# Side-chain changes in a nanobody designed against a phage tail protein

The target was a phage tail protein from Dothideomycetes.

Target sequence: MSQKKKPSGASEIPILFTIGGSRHELFIISTASSYSDITSEIATLAASSPNCTESLSKYKKAGEEKVTEIKVKWAATARDAKIWPTSTILTEDNTEAVLMMIEKSGGLGRDVFEVRLEGQKGE

Starting nanobody, numbered sequentially along the chain: EVQLVESGGGVVQPGGSLRLSCVASRIDIKNHGVAWYRQTPGNQRDWLATITSYGRTTYADSVKGRFTVSRDNAKNTVYLQMNSLRPEDTALYYCRDYSTDYWGQGTLVTVSS

Modelled complex:
Amino acid sequence: MSQKKKPSGASEIPILFTIGGSRHELFIISTASSYSDITSEIATLAASSPNCTESLSKYKKAGEEKVTEIKVKWAATARDAKIWPTSTILTEDNTEAVLMMIEKSGGLGRDVFEVRLEGQKGE
Amino acid sequence: EVQLVESGGGVVQPGGSLRLSCVASRIDIKNHGVAWYRQTPGNQRDWLATITSYGRTTYADSVKGRFTVSRDNAKNTVYLQMNSLRPEDTALYYCRDYSTDYWGQGTLVTVSS
């Protein structure tokens, strides 16, 4: 049995994201992921993962929440804290560089995505 | 103006199939995550399926095994293949582009017994 090999250059890295104090999930990101892919997977998990849907109210319907911000919280490692920031806002333009930095730092879930969601009305 | 346009809705019998299309204009969605939602009157839109730019798919339990999301980036289009349709699938179906947070206008699917 043989499979055609995918073109090389993309890696998978594990990421933890958090929403507020208690909602969270781990997921696998391809280094080829766009910003939109990342927000879509987070929004999907926020609606579907038990670690995100333990929410406080049975009346809140998951699924329409919008990712409004992803802040990368950089792990405290061999970085010079006088120069290197503790966090970076993930954007469309910097996603590739951010994912490369995370991958090259070992990709072991040390850098965390801090996510902000807002609810949307269905009207 | 950026637009997402759903099409392919119609009236089908239970057990039937439909293929919905979501065509984007004035933006290239090749790097965008896109989802399908549906809505019945008086309710919020329910998430159904998401597809990433590189083809990873995720489905709500209610449609898993019956619905398949796919994309054709050359046509700037995302599809929803709906099989084994039930009266409960009657709804207005929307696509959502997560990069821009635009929604389409919806396409109506009616599954009548």

All structures and binding effects described here were computed, and none was tested experimentally.

## Mutant 1: lysine in place of Tyr54

Binder Tyr54, in CDR2, packed against the target's Ser30, Ser33 and Asp37 and hydrogen-bonded to its Glu41. The lysine form was predicted to grip the target less tightly, so the starting design was kept. No reliable pose emerged. Despite the acidic neighbors, a flexible, charged side chain may have been a poor substitute for the ring's packing.

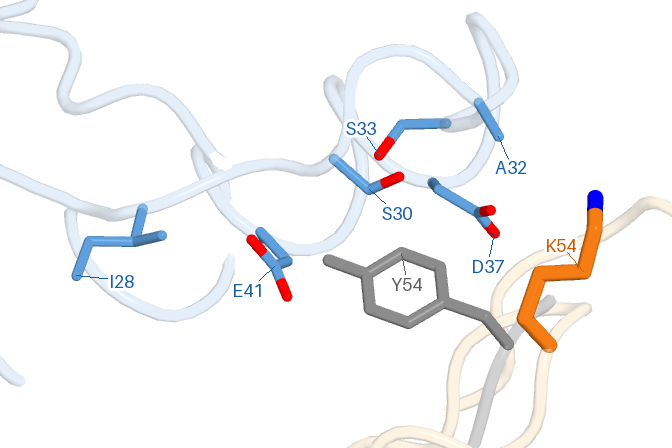
Lysine in place of Tyr54 near target Ser30, Ser33, Asp37 and Glu41, with the old side chain gray, the new one orange and target residues blue. Each close-up shows one of several predicted models, with close polar atoms joined by dashes; the description keeps to bonds found in a majority of the models.

## Mutant 2: tyrosine in place of Ser53

Binder Ser53, in CDR2, hydrogen-bonded to target Asp37 through both backbone and side chain. Put simply, tyrosine made the binder stick much less tightly in the prediction, and it was dropped. The binder could not be placed confidently, perhaps because the ring held its hydroxyl too far out to replace serine's.

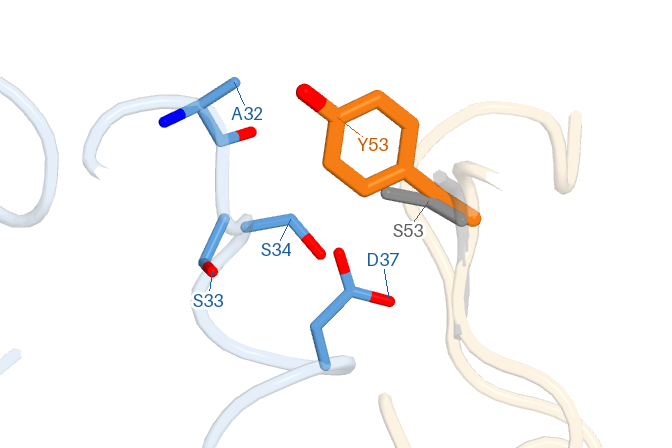
Tyrosine in place of Ser53, overlaid on the earlier pose near target Ser34 and Asp37.

## Mutant 3: phenylalanine in place of Tyr98

Binder Tyr98, in CDR3, lay against Ser40 and Ala43 on a target helix. With phenylalanine applied, binding was presumably enhanced, and this mutant became the best design so far. The ring kept both contacts, suggesting that the hydroxyl was unnecessary on this partly nonpolar surface. Elsewhere, binder Tyr54 gained a hydrogen bond to target Ser33, while binder Tyr37 stopped packing against target Gly63.

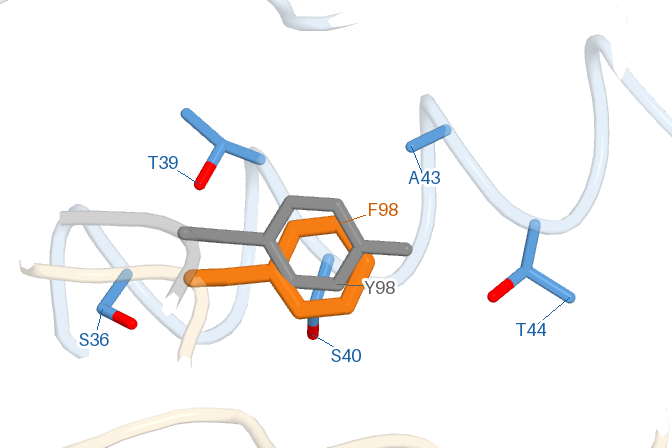
Phenylalanine in place of Tyr98, beside target Ser40 and Ala43.

## Mutant 4: serine in place of Asp101

Binder Asp101, in CDR3, rested against target Lys66. The serine form was predicted to grip far less tightly than the best design so far and was discarded. Its pose was uncertain. Removing a negative charge beside the lysine probably cost a favorable attraction.

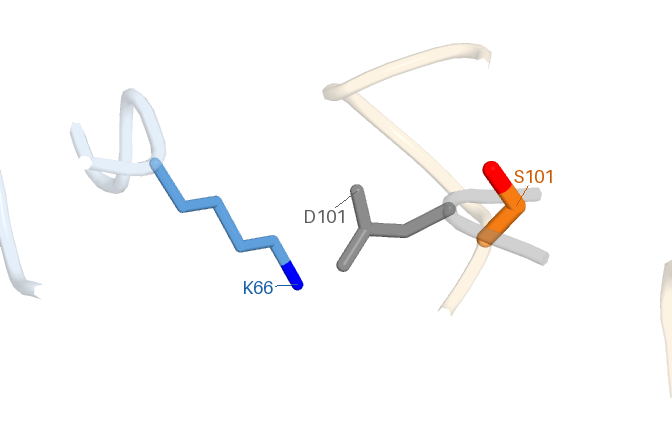
Serine in place of Asp101, beside target Lys66.

## Mutant 5: methionine in place of Arg56

Binder Arg56, in CDR2, formed a salt bridge with target Glu12 and a hydrogen bond to the backbone of target Ile28. Methionine made the modeled binder stick much less tightly and was not retained. No dependable pose was found. Methionine is long, but lacks the charge and hydrogen-bond donors that these contacts likely required.

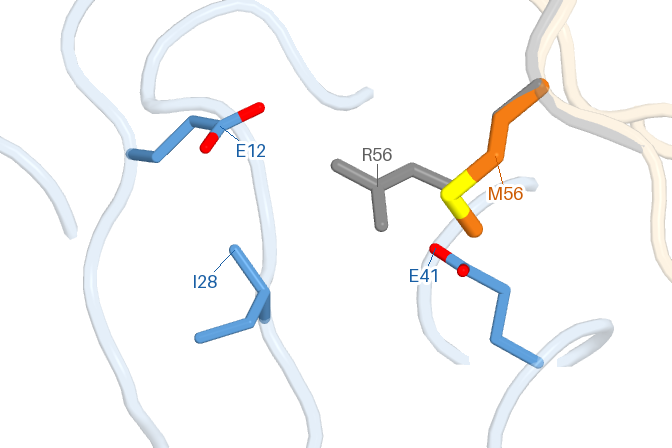
Methionine in place of Arg56, overlaid on the earlier pose near target Glu12, Ile28 and Glu41.

## Mutant 6: glycine in place of Ser53

Binder Ser53 still offered its backbone and hydroxyl to target Asp37. With glycine applied, predicted binding was greatly reduced, so serine stayed. The arrangement of the complex was unresolved. Because glycine adds no bulk, crowding alone could not explain the losses at this position, and the missing hydroxyl was a likelier common cause.

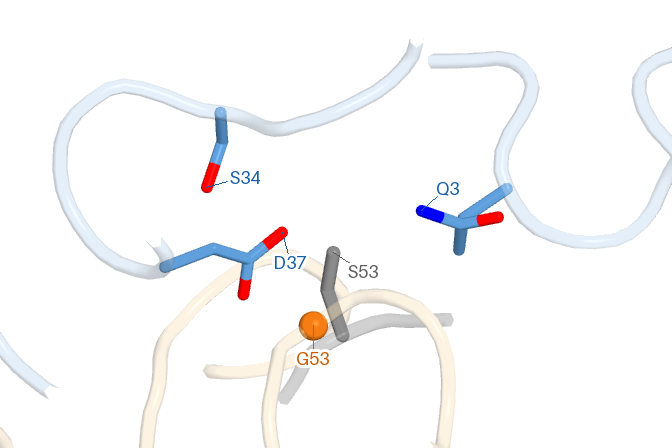
Glycine in place of Ser53, overlaid on the earlier pose near target Ser34 and Asp37.

## Mutant 7: proline in place of Phe98

Binder Phe98 covered target Ser40 and Ala43. The proline form was expected to grip far less tightly and was set aside. It yielded no trustworthy pose. Proline removed the broad aromatic face and may also have distorted CDR3.

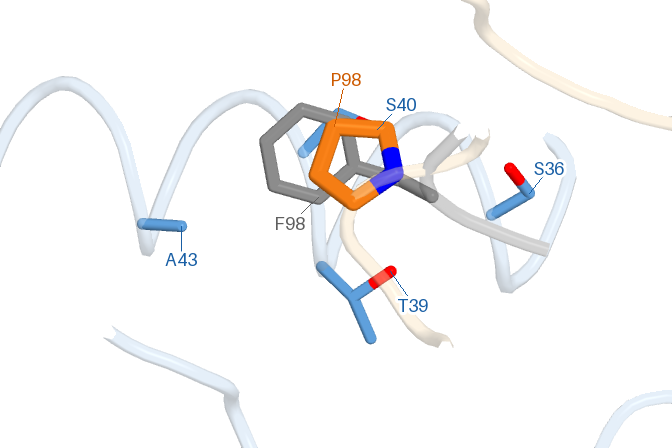
Proline in place of Phe98, near target Ser40 and Ala43.

## Mutant 8: asparagine in place of Thr52

Binder Thr52, in CDR2, packed against Asp37 and Glu41 on the target helix. Put simply, asparagine made the binder stick much less tightly in the model, so threonine remained. The mutant could not be positioned reliably. Threonine's compact, branched shape may have fitted this spot in a way that an amide could not.

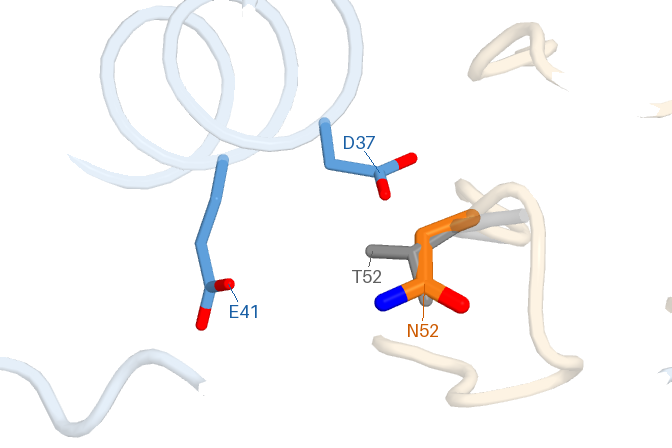
Asparagine in place of Thr52, beside target Asp37 and Glu41.

## Mutant 9: lysine in place of Asp101

Binder Asp101 contacted the positively charged target Lys66. With lysine applied, computed binding fell sharply, and the change was dropped. No clear pose resulted. Like serine, lysine removed the acid, and it probably added repulsion between like charges.

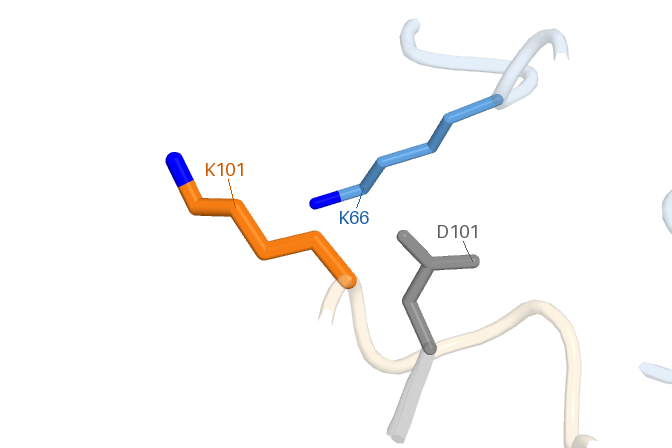
Lysine in place of Asp101, overlaid on the earlier pose beside target Lys66.

## Mutant 10: glutamine in place of Arg96

Binder Arg96, in CDR3, hydrogen-bonded to the backbone of Glu65 in a target loop. The glutamine form was predicted to grip much less tightly and was not kept. Its placement was doubtful. Glutamine can donate hydrogen bonds, but may have lacked the reach to meet this backbone.

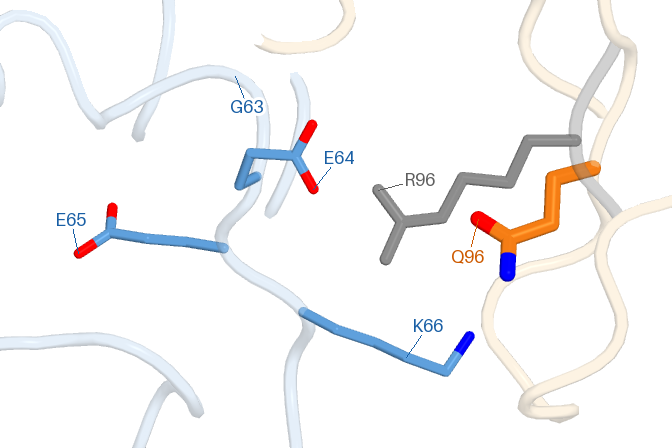
Glutamine in place of Arg96, near the target loop from Gly63 to Lys66.

## Mutant 11: leucine in place of Phe98

Binder Phe98 set its ring against target Ser40 and Ala43. Leucine made the binder stick far less tightly in the prediction, so phenylalanine stayed. The model did not settle on a pose. Together with the proline result, this suggested that the site needed a flat aromatic ring beyond simple hydrophobicity.

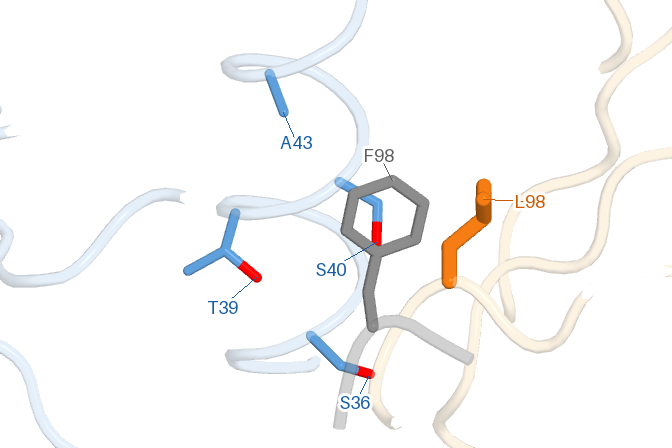
Leucine in place of Phe98, near target Ser40 and Ala43.

## Mutant 12: valine in place of Ser53

Binder Ser53 was hydrogen-bonded to target Asp37. With valine applied, binding was presumably much reduced, and the mutant was discarded. No convincing pose was obtained. Tyrosine, glycine and valine differ widely in size, but none has a hydroxyl close to the backbone, which was probably the essential feature.

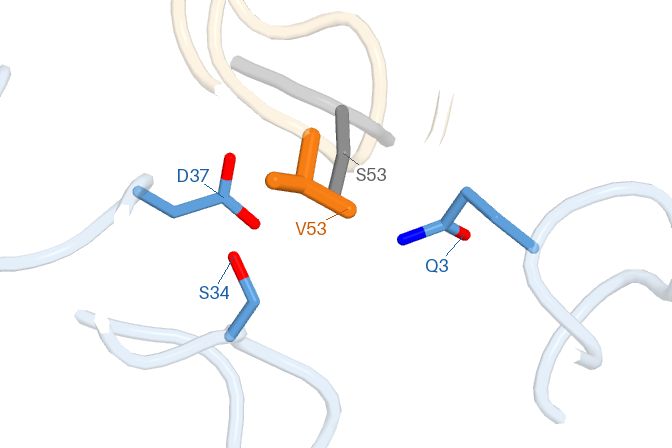
Valine in place of Ser53, overlaid on the earlier pose near target Ser34 and Asp37.

## Mutant 13: lysine in place of Thr52

Binder Thr52 sat against the acidic target residues Asp37 and Glu41. The lysine form had a far weaker predicted grip and was not carried forward. Its position on the target was unclear. As with asparagine, a close steric fit seemed to be at stake, and a complementary charge did not compensate.

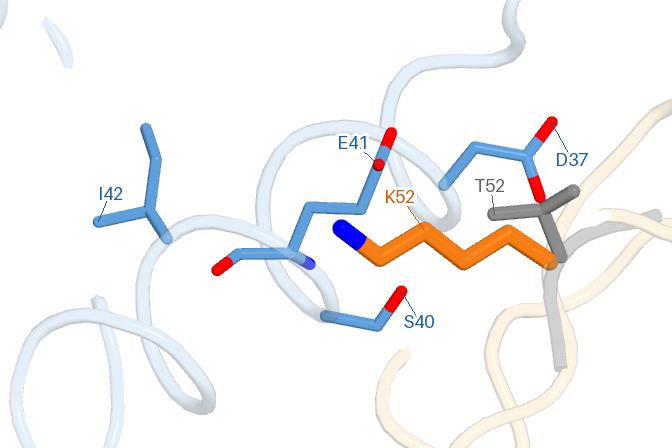
Lysine in place of Thr52, overlaid on the earlier pose near target Asp37, Ser40 and Glu41.

## Mutant 14: lysine in place of Arg96

Binder Arg96 reached the backbone of target Glu65. Put simply, lysine made the modeled binder stick much less tightly, so arginine was retained. The pose was again unreliable. Since lysine preserved the charge, arginine's length and planar hydrogen-bonding group were probably what both replacements lacked.

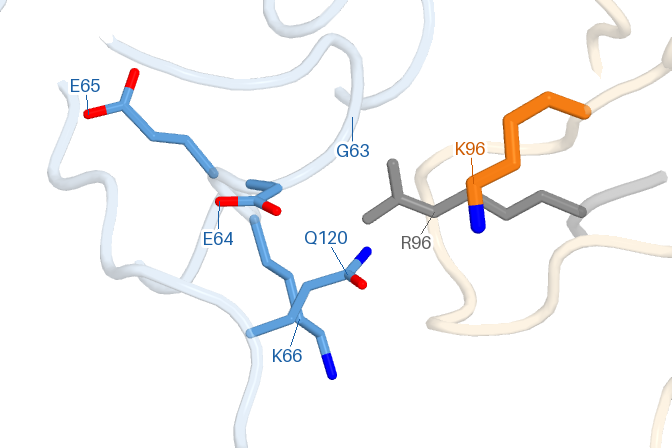
Lysine in place of Arg96, near target Glu64, Glu65 and Lys66.

## Mutant 15: proline in place of Arg56

Binder Arg56 linked target Glu12 and the backbone of target Ile28. With proline applied, predicted binding was greatly reduced, and the change was abandoned. No credible pose emerged. Like methionine, proline could supply neither polar contact, and it may also have strained the binder's backbone.

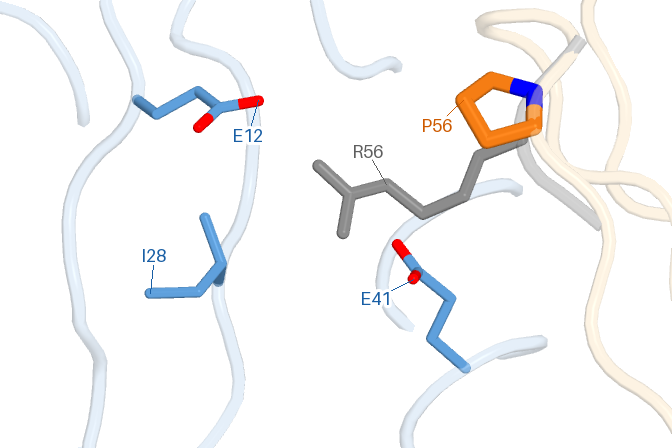
Proline in place of Arg56, overlaid on the earlier pose near target Glu12 and Ile28.

## Mutant 16: tyrosine in place of Thr50

Binder Thr50, in CDR2, hydrogen-bonded to Thr44 on the target helix. The tyrosine form was computed to grip far less tightly and was dropped. It could not be placed with confidence. The large ring probably crowded the helix and forfeited the short-range hydrogen bond.

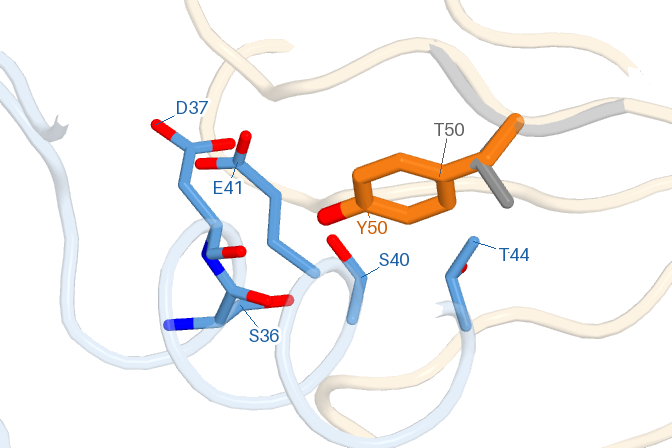
Tyrosine in place of Thr50, overlaid on the earlier pose near target Ser40, Glu41 and Thr44.

## Mutant 17: isoleucine in place of Tyr54

In the best design so far, binder Tyr54 packed against target Ser30, Ser33 and Asp37 and hydrogen-bonded to Ser33. Isoleucine made the binder stick more tightly in the prediction and was carried forward alongside Phe98. It gave up those contacts and packed against target Ala32 instead. A compact nonpolar group may have suited that alanine better than tyrosine or charged lysine did, although the contacts alone did not explain the gain.

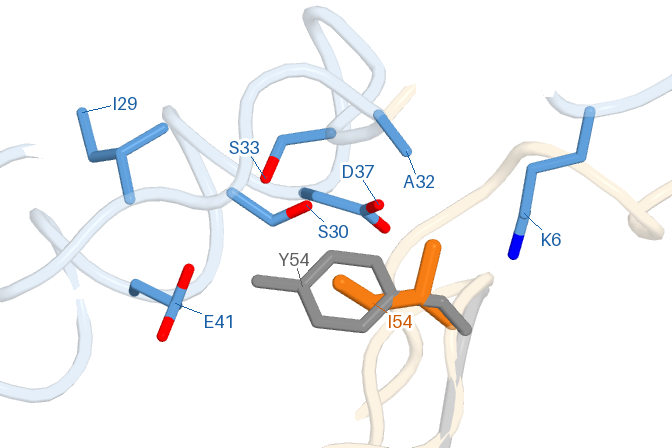
Isoleucine in place of Tyr54, near target Ser30, Ala32, Ser33 and Asp37.

## Mutant 18: glycine in place of Ser99

Binder Ser99, in CDR3, made a backbone hydrogen bond to target Ser36. With glycine applied, binding was presumably enhanced, and this mutant became the best design so far. Gly99 only grazed Ser36, which gained a backbone hydrogen bond with binder Asn31 in CDR1. Removing the side chain may have let the loops settle differently around the helix.

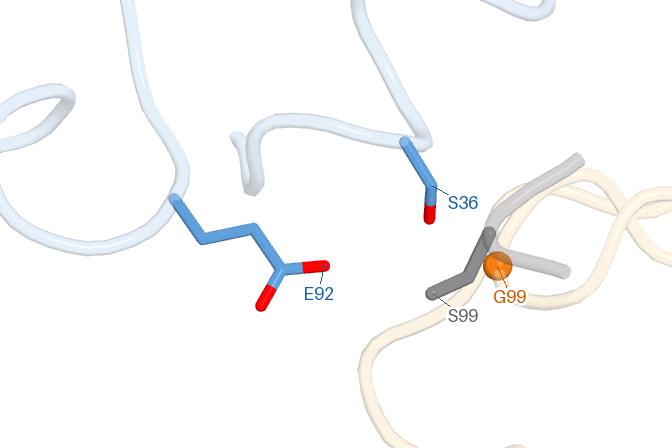
Glycine in place of Ser99, near target Ser36.

## The best design and the target's preferences

The best design overall combined Ile54, Phe98 and Gly99. It was predicted to bind far more tightly than the starting nanobody, with moderate confidence in the modeled interface.

Final sequence: EVQLVESGGGVVQPGGSLRLSCVASRIDIKNHGVAWYRQTPGNQRDWLATITSIGRTTYADSVKGRFTVSRDNAKNTVYLQMNSLRPEDTALYYCRDFGTDYWGQGTLVTVSS

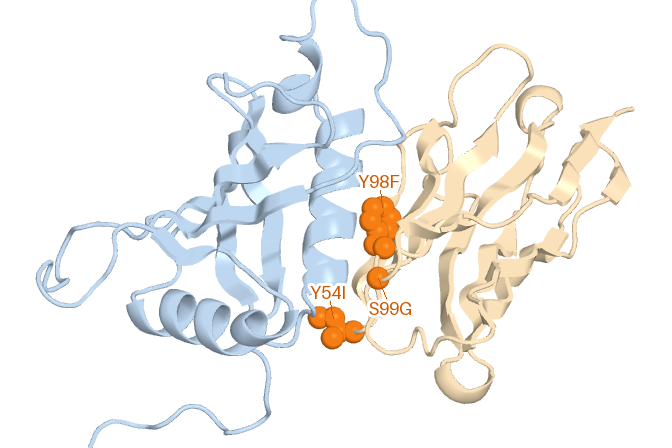
The final complex, with the target pale blue, the binder pale orange and side chains that differ from the start as orange spheres.

The predictions favored small binder side chains along the target helix: Ser53 to hydrogen-bond with Asp37, and Thr52 to pack against Asp37 and Glu41. Threonine was also preferred over tyrosine at binder position 50. Nonpolar contact was best supplied by binder Phe98 on target Thr39, Ser40 and Ala43, and by binder Ile54 on target Ala32, with glycine favored at binder position 99.

Away from the helix, the models favored binder Arg56 opposite target Glu12, binder Arg96 at the backbone of target Glu65, and acidic binder Asp101 opposite target Lys66. Framework residues Tyr37, Arg45, Trp47 and Trp103 also contacted the target but were never varied.

The predictions argued against enlarging the small helix-facing residues, losing the hydroxyl of Ser53 or the ring at position 98, and replacing the charged anchors. They also discouraged adding lysine merely because the target was acidic nearby, since it lowered predicted binding wherever it was tried.